The target is a hemerythrin-like domain-containing protein from Pseudomonadota, possibly a single domain of a longer chain. Its sequence is: MAKFVWTDQLNVGIEVIDQQHRRIVEYINQLDDARSNSMSNDEIAWLLNDLVDYTISHFGFEESLQEEAKYPFLTSHKKVHELFTKRIAEFQKRTEQGEDVIKALNSLLVTWLFNHIKRDDTDYVDYVKAYLAQKQDFVERKRGLFARLFG

The site lies on helices. One stretch, from D53 to E68, mixes acidic and small polar side chains with the hydrophobic I56, F61 and L65. Another, from Y131 to R143, offers more hydrophobic surface along with several positive charges.

The starting design is a 70-residue minibinder with three helices: MSERERLLERLREMSAYLKKATPEEAKRVAAEAYALIAETDKLVPNTKKTEEEMYLIGSIRIDLYIASQQ

Structure prediction before any mutation:
């Protein structure tokens, strides 16, 4: 019920962000399969810790990219990330205490990630694409000059 | 100074270098930059990183990503 199947409509159009979202989906599905794979409680806790660590890294990268792109609603986007991180940390703590939270956590992760991609991440994409295009144009002008000087 | 402080200084230097680097220069240091990030990740979990550490790592990854698209 909570298995996440990736579809192309989830791509926001920034390759590195799309790859990071796919990696989070992989973690979600690994967590969903944990009991059928005979994972111990300790292994499940480590998998959850890896998921949390990766998700925080992903949020940091998004926020840095938004800051560089001068996305005007960066503060609000950080709050969305903060709230999710706090909710996941609560599940992480319950798992460390021996509670089996996998089904509830997986349902939360699937629902939140889908809504995050479709609602929150689409708001900044145009800003980031403009920033990356500006950076690529600047780099191409420098490379073209070098080619002419050495060509 | 501590290992963490040495890594932070290296992160600052790498970030500053990459801000001005050409794609070719960025590619030449990419392995060193990713190794620095990996060292930092081993020493400090992301839940314990400061805002500066997270920003510098993000900035380095952004600049390496841009270079890889050239």
């Amino acid at each position: 019920m909570a298995k996440f199947v990736w579809t192309d409509q989830l791509n926001v159009g920034i390759e590195v962000i799309d790859q990071q979202h796919r990696r989070i989906v992989e973690y979600i599905n690994q967590l969903d399969d944990a009991r059928s794979n005979s994972m111990s409680n300790d292994e499940i806790a480590w998998l959850l810790n890896d998921l949390v660590d990766y998700t925080i890294s992903h949020f940091g990268f998004e926020e840095s990219l938004q800051e560089e792109a001068k996305y005007p609603f960066l503060t609000s986007h950080k709050k969305v990330h903060e709230l999710f991180t706090k909710r996941i940390a609560e599940f992480q703590k319950r798992t460390e205490q021996g509670e089996d939270v996998i089904k509830a956590l997986n349902s939360l992760l699937v629902t939140w990630l889908f809504n995050h991609i479709k609602r929150d991440d689409t708001d900044y994409v145009d800003y980031v694409k403009a920033y990356l295009a500006q950076k690529q144009d600047f780099v191409e002008r420098k490379r073209g000059l070098f080619a002419r000087l050495f060509g | 100074m501590s290992e963490r402080e040495r890594l932070l200084e290296r992160l600052r230097e790498m970030s500053a270098y990459l801000k001005k680097a050409t794609p070719e220069e960025a590619k030449r240091v990419a392995a060193e930059a990713y190794a620095l990030i990996a060292e930092t990740d081993k020493l400090v979990p992301n839940t314990k990183k400061t805002e500066e550490e997270m920003y510098l790592i993000g900035s380095i990854r952004i600049d390496l990503y841009i270079a890889s698209q050239q």

The binder's third helix supplies most of the contacts, and the loop before it reaches the target's D53 and I56. Each variant is made from the incumbent, the best design so far, and is compared with it. Every structure and outcome here comes from a computer model, and none has been tested in the laboratory.

What happens with N46→H, in the loop before the binder's third helix? The calculation has no real preference, so the starting design stays. N46 hydrogen-bonds to the target's D53, through both side-chain and backbone atoms, and rests against D53, I56 and S57. Histidine keeps the packing but loses the hydrogen bonds, and the neighboring T47 leaves the target's I56. Meanwhile, the backbone of the binder's A21 gains a hydrogen bond to the target's K142, and the binder's Y55 settles against E68. These gains may offset the losses.

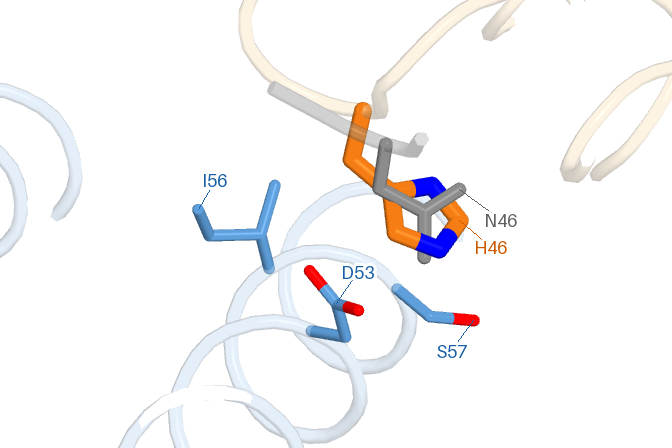
N46→H, with the old side chain in gray, the new one in orange and the target's D53, I56 and S57 in blue. Here and below, any dashes link polar atoms that lie close in one sampled model; only those that persist from model to model count as bonds in the text.

How does R61→K, in the third helix, fare? It is strongly favored by the calculation and becomes the incumbent. Arginine and lysine both hydrogen-bond to the target's S57 and lie against its F61, and the only added contact is between the binder's Y55 and the target's S64. That hardly explains so large a gain. Possibly lysine's compact amine fits here more easily than arginine's broad guanidinium group.

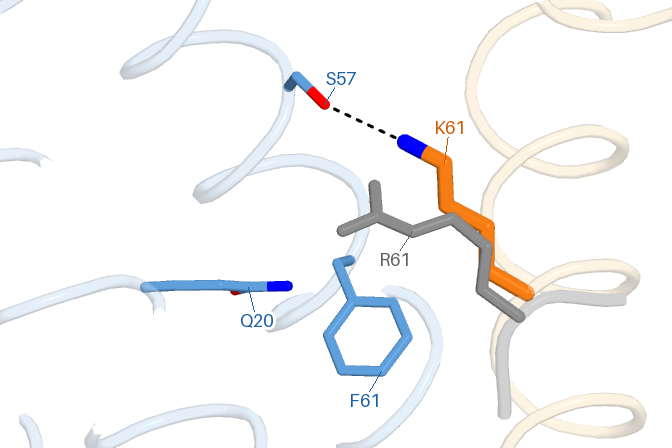
R61→K beside the target's Q20, S57 and F61.

What about D63→Y, two residues along the same helix? The calculation favors it, and the tyrosine is carried forward with K61. The aspartate has no lasting contact with the target, whereas tyrosine packs against the target's E68 and hydrogen-bonds to it. The binder's K19 gives up its salt bridge to that glutamate. The benefit may come from the new contact, from removing a negative charge near an acidic residue, or from both.

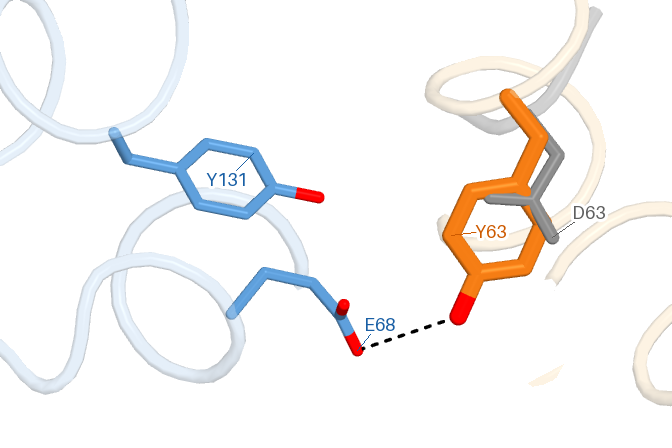
D63→Y with the target's E68 and Y131.

What comes of E24→W/Y55→H, in the second and third helices? This variant is strongly disfavored. In the incumbent, the binder's E24 forms a salt bridge with the target's R143. Tryptophan finds no stable contact in its place, and the adjacent P23 comes away from the target's V139. The binder's Y55 lies against the target's S64 and E67 and hydrogen-bonds to S64 and E68, while histidine makes just a hydrogen bond to E67. Two separate patches lose contacts, so neither swap can be singled out.

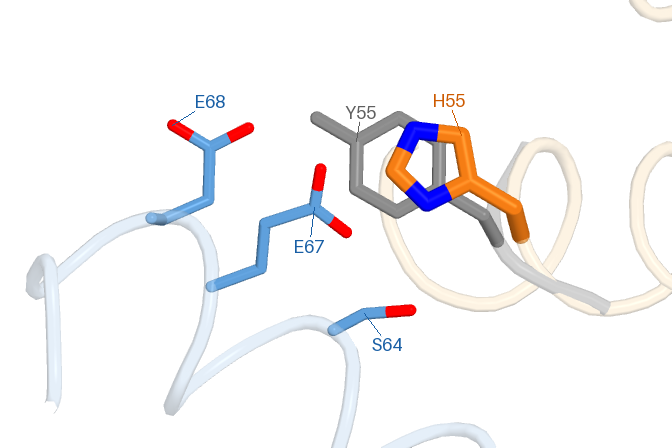
Y55→H, one swap of the pair, near the target's S64, E67 and E68.

How does the calculation treat K61→W/I62→N? It disfavors the pair heavily and cannot place the binder on the target with confidence, so there are no new contacts to read. In the incumbent, K61 bonds to the target's S57, and I62 sits against its F61, S64 and L65. The swaps replace a flexible chain with a bulky ring and put a polar amide on a mostly hydrophobic patch. Either could plausibly upset the fit.

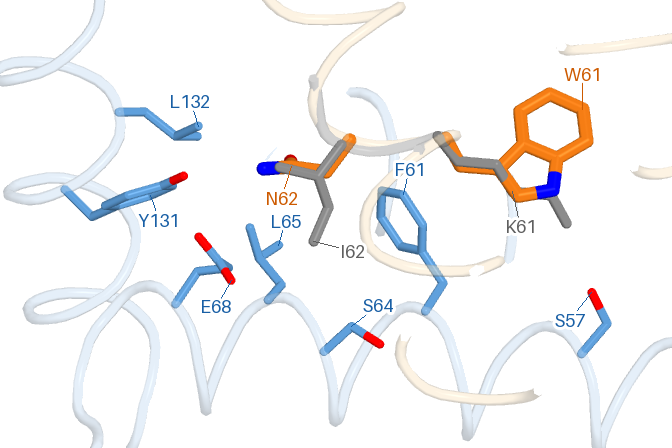
K61→W/I62→N laid onto the incumbent's pose, with target residues including S57, F61, S64 and L65.

And N46→R/I62→V, which pairs a loop swap with a helix swap? The variant is strongly disfavored by the calculation, with no reliable bound arrangement. Arginine might seem a natural partner for the target's D53, but it is much longer than the asparagine that bonds there at close range. Valine takes one carbon away from the side chain facing the target's F61 and L65. This variant alone cannot tell us which matters more.

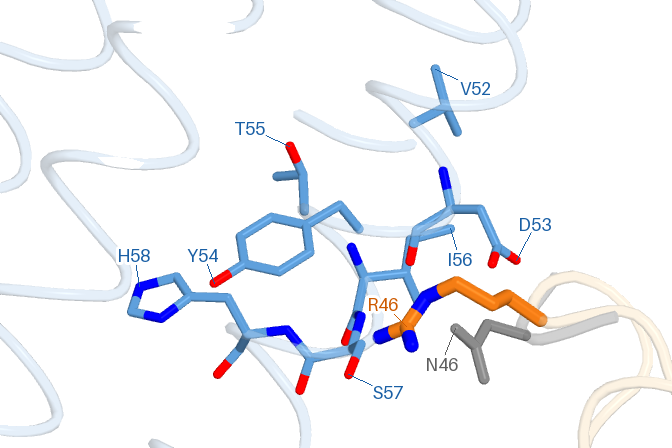
N46→R from this pair, laid onto the incumbent's pose near the target's D53, I56 and S57.

Where does T47→G/I66→V lead? The calculation disfavors it sharply and again gives no trustworthy placement. The binder's T47, in the loop, rests on the target's I56, and glycine removes that side chain while making the backbone more flexible. I66, late in the third helix, touches the target's Y131, L132 and K135, and valine has less reach. Trimming two distant contacts together may be more than the interface tolerates.

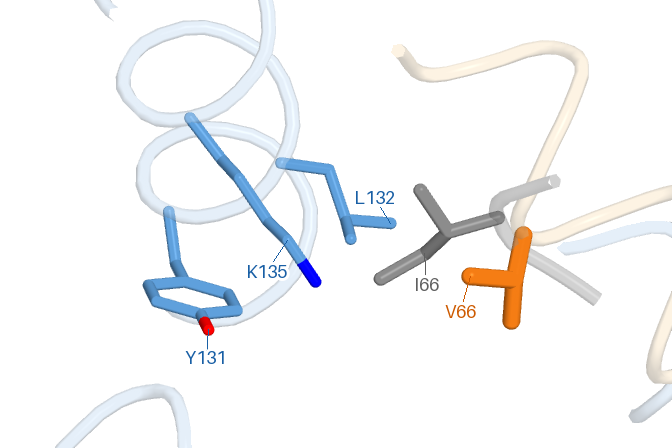
I66→V from this pair, beside the target's Y131, L132 and K135.

What does Y63→S do? It is disfavored, and tyrosine stays. Serine keeps a hydroxyl but holds it close to the backbone, and both the packing and the hydrogen bond with the target's E68 disappear. The binder's K19 regains its salt bridge to E68, apparently without making up the difference. Serine is uncharged, which suggests that tyrosine offers more than relief from aspartate's negative charge.

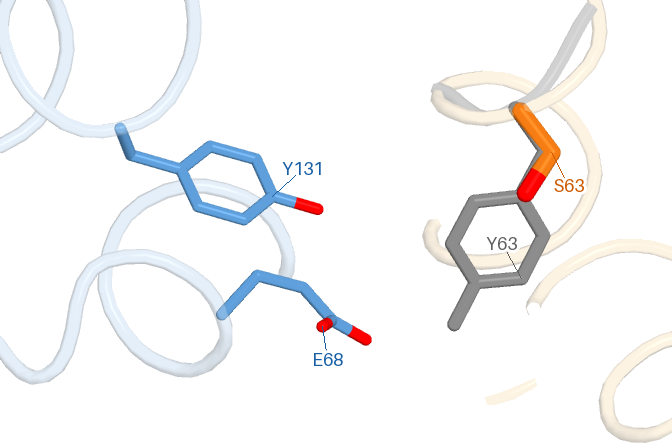
Y63→S with the target's E68 and Y131.

What if I62→V is made alone? The calculation rates it about level with the incumbent, which remains. Valine touches the same F61, S64 and L65 of the target, and the backbone of the binder's S59 adds a hydrogen bond to S64. This patch seems to accept either branched hydrophobic residue. The result also points to the arginine, alone or in combination, as the trouble in N46→R/I62→V.

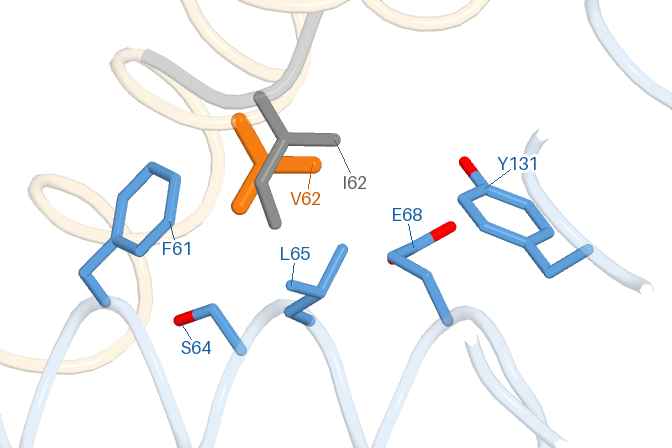
I62→V among the target's F61, S64, L65, E68 and Y131.

How do things go with N46→D/M54→F? The pair is heavily disfavored, and the model settles on no convincing complex. Aspartate has nearly the shape of asparagine, but it cannot donate a side-chain hydrogen bond and would bring a negative charge up to the target's D53. In the third helix, the binder's flexible M54 rests on the target's I56, where a rigid ring might fit less well. Both explanations are reasonable, and the variant does not separate them.

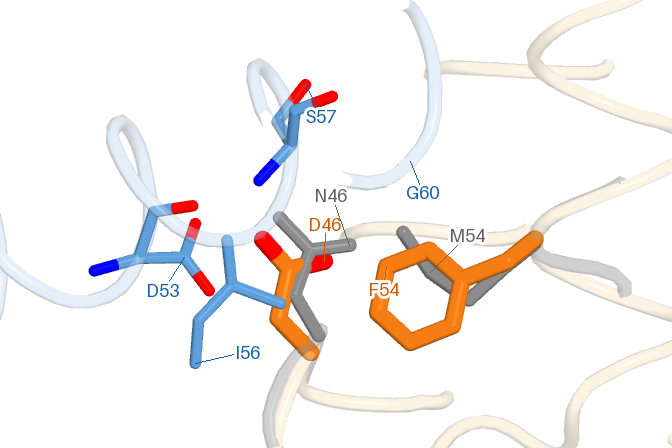
N46→D/M54→F laid onto the incumbent's pose, with the target's D53, I56, S57 and G60.

What about I66→V by itself? The calculation disfavors it. Valine still meets the target's K135 but loses Y131 and L132, although the binder's I62 picks up a contact with Y131. The same trimming that is harmless at position 62 thus carries a cost here, probably because the extra carbon is needed to reach the hydrophobic surface. The setback is smaller than with T47→G/I66→V, implying that the glycine adds a penalty in that pair.

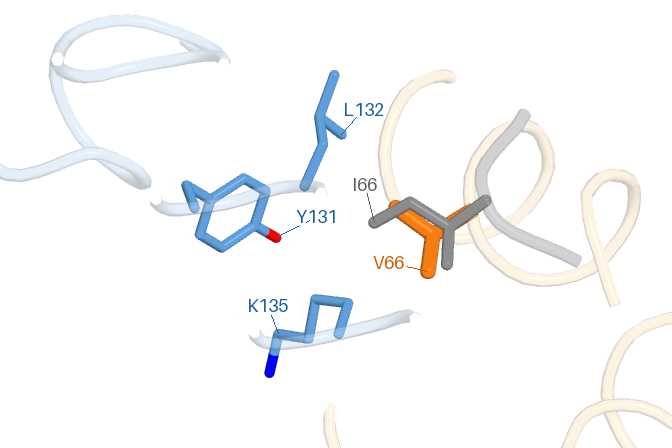
I66→V as a single swap, facing the target's Y131, L132 and K135.

How is Y55→R received? It is neither favored nor disfavored to any clear degree, and tyrosine is retained. Arginine only grazes the target's S64 and E67, giving up tyrosine's packing and its hydrogen bonds to S64 and E68. The contacts do not explain the tie. A positive charge near two glutamates may compensate, though no salt bridge appears.

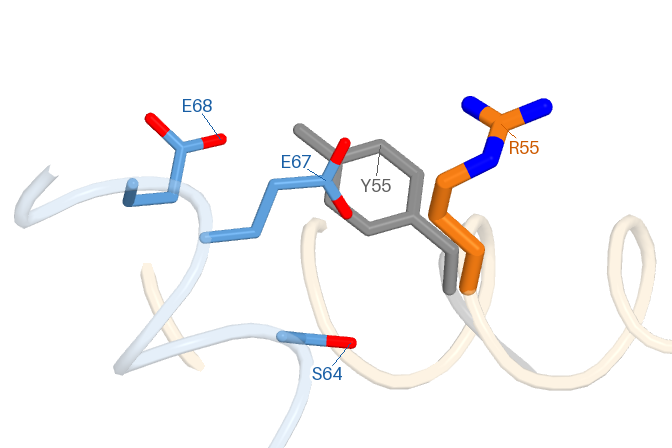
Y55→R near the target's S64, E67 and E68.

What follows from Y55→V/Y63→I? The calculation strongly disfavors this variant and leaves its position on the target uncertain. Both of the binder's tyrosines hydrogen-bond to the target's E68, and their replacements are shorter and purely hydrophobic. The likely problem is that the acidic patch loses two polar partners at once, though each swap's share is unknown.

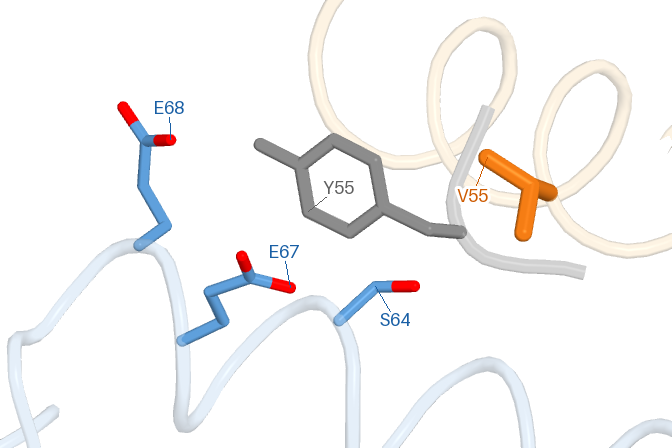
Y55→V from this pair, with the target's S64, E67 and E68.

What is the effect of E51→D/K61→R, two swaps in the third helix that preserve charge? Together they are disfavored by the calculation. The binder's E51 sits near the target's like-charged E82, and the shorter aspartate withdraws from it, which would be expected to help if anything. Arginine keeps lysine's contacts with the target's S57 and F61. The contacts therefore offer no explanation, but the result agrees with the earlier preference for lysine at position 61.

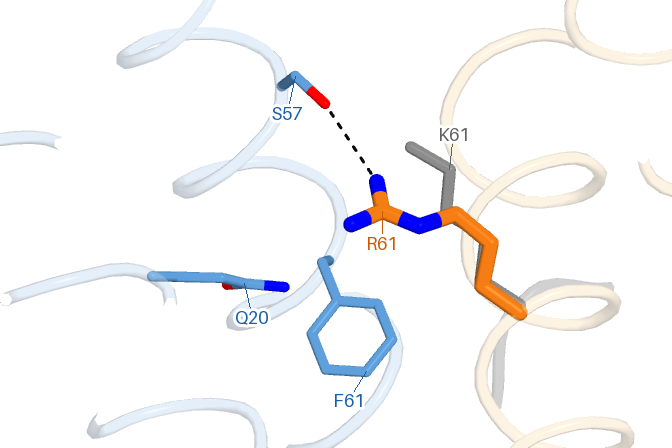
K61→R from this pair, beside the target's Q20, S57 and F61.

And S59→T/Y63→H, one turn apart on the third helix? The calculation favors this variant, making it the new incumbent. The binder's S59 only brushes the target's S64, whereas threonine, with its added methyl group, packs against E68. Histidine gives up tyrosine's contacts with E68 and lightly touches the target's Y131, which the binder's I66 no longer meets. Threonine may be taking over the job of covering E68, but the gain belongs to the pair. It does show that a hydrogen bond from position 63 is dispensable in this setting.

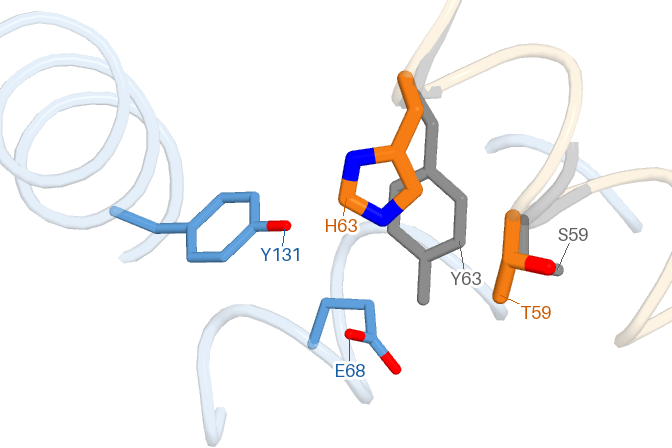
S59→T/Y63→H with the target's E68 and Y131.

What happens with Q69→A, near the end of the third helix? It is strongly disfavored, so glutamine stays. The binder's Q69 makes only a glancing contact with the target's E15, and alanine makes no lasting one. So small a change in contacts does not account for the size of the drop, especially as alanine usually suits a helix.

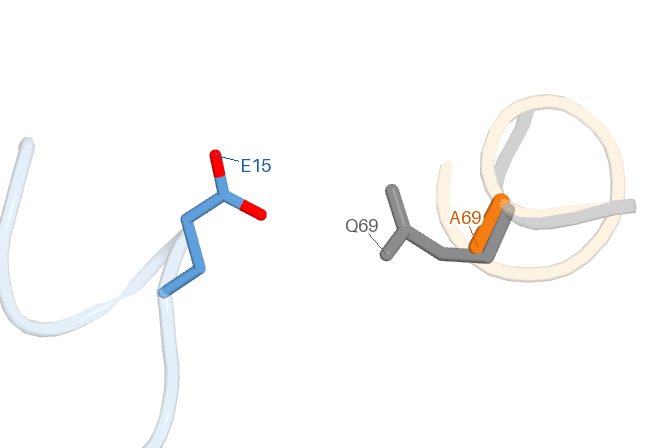
Q69→A near the target's E15.

The best design overall is the S59→T/Y63→H variant, which differs from the start by S59→T/R61→K/D63→H. The calculation favors it strongly over the starting design and predicts its interface with confidence. Its sequence is: MSERERLLERLREMSAYLKKATPEEAKRVAAEAYALIAETDKLVPNTKKTEEEMYLIGTIKIHLYIASQQ

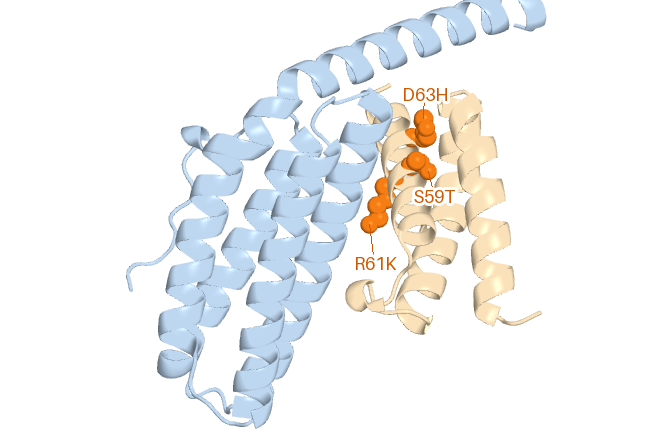
The final complex, with the target in pale blue, the binder in pale orange and the side chains that differ from the start as orange spheres.

For this target, the predictions favor a helix that lays hydrophobic side chains along the site. Binder position 62 takes isoleucine or valine against the target's F61 and L65, while position 66 does better with isoleucine, which reaches L132. Y65 adds packing on the target's V16. At position 61, lysine is preferred to arginine beside the target's S57 and F61. Around the acidic E67 and E68, the predictions favor tyrosine or arginine at binder position 55, and threonine at 59 combined with histidine at 63.

At the edges, the best design keeps N46 against the target's D53, where histidine is also tolerated, and T47 and M54 on its I56. It also keeps P23 on the target's V139, E24 paired with R143, and Q69, whose value is unexplained. The predictions argue against aspartate or serine at 63, valine at 66 and alanine at 69. With less certainty, since these swaps come only in pairs, they also discourage charged residues at 46, glycine at 47, tryptophan at 24 or 61, asparagine at 62, and purely hydrophobic side chains at both 55 and 63.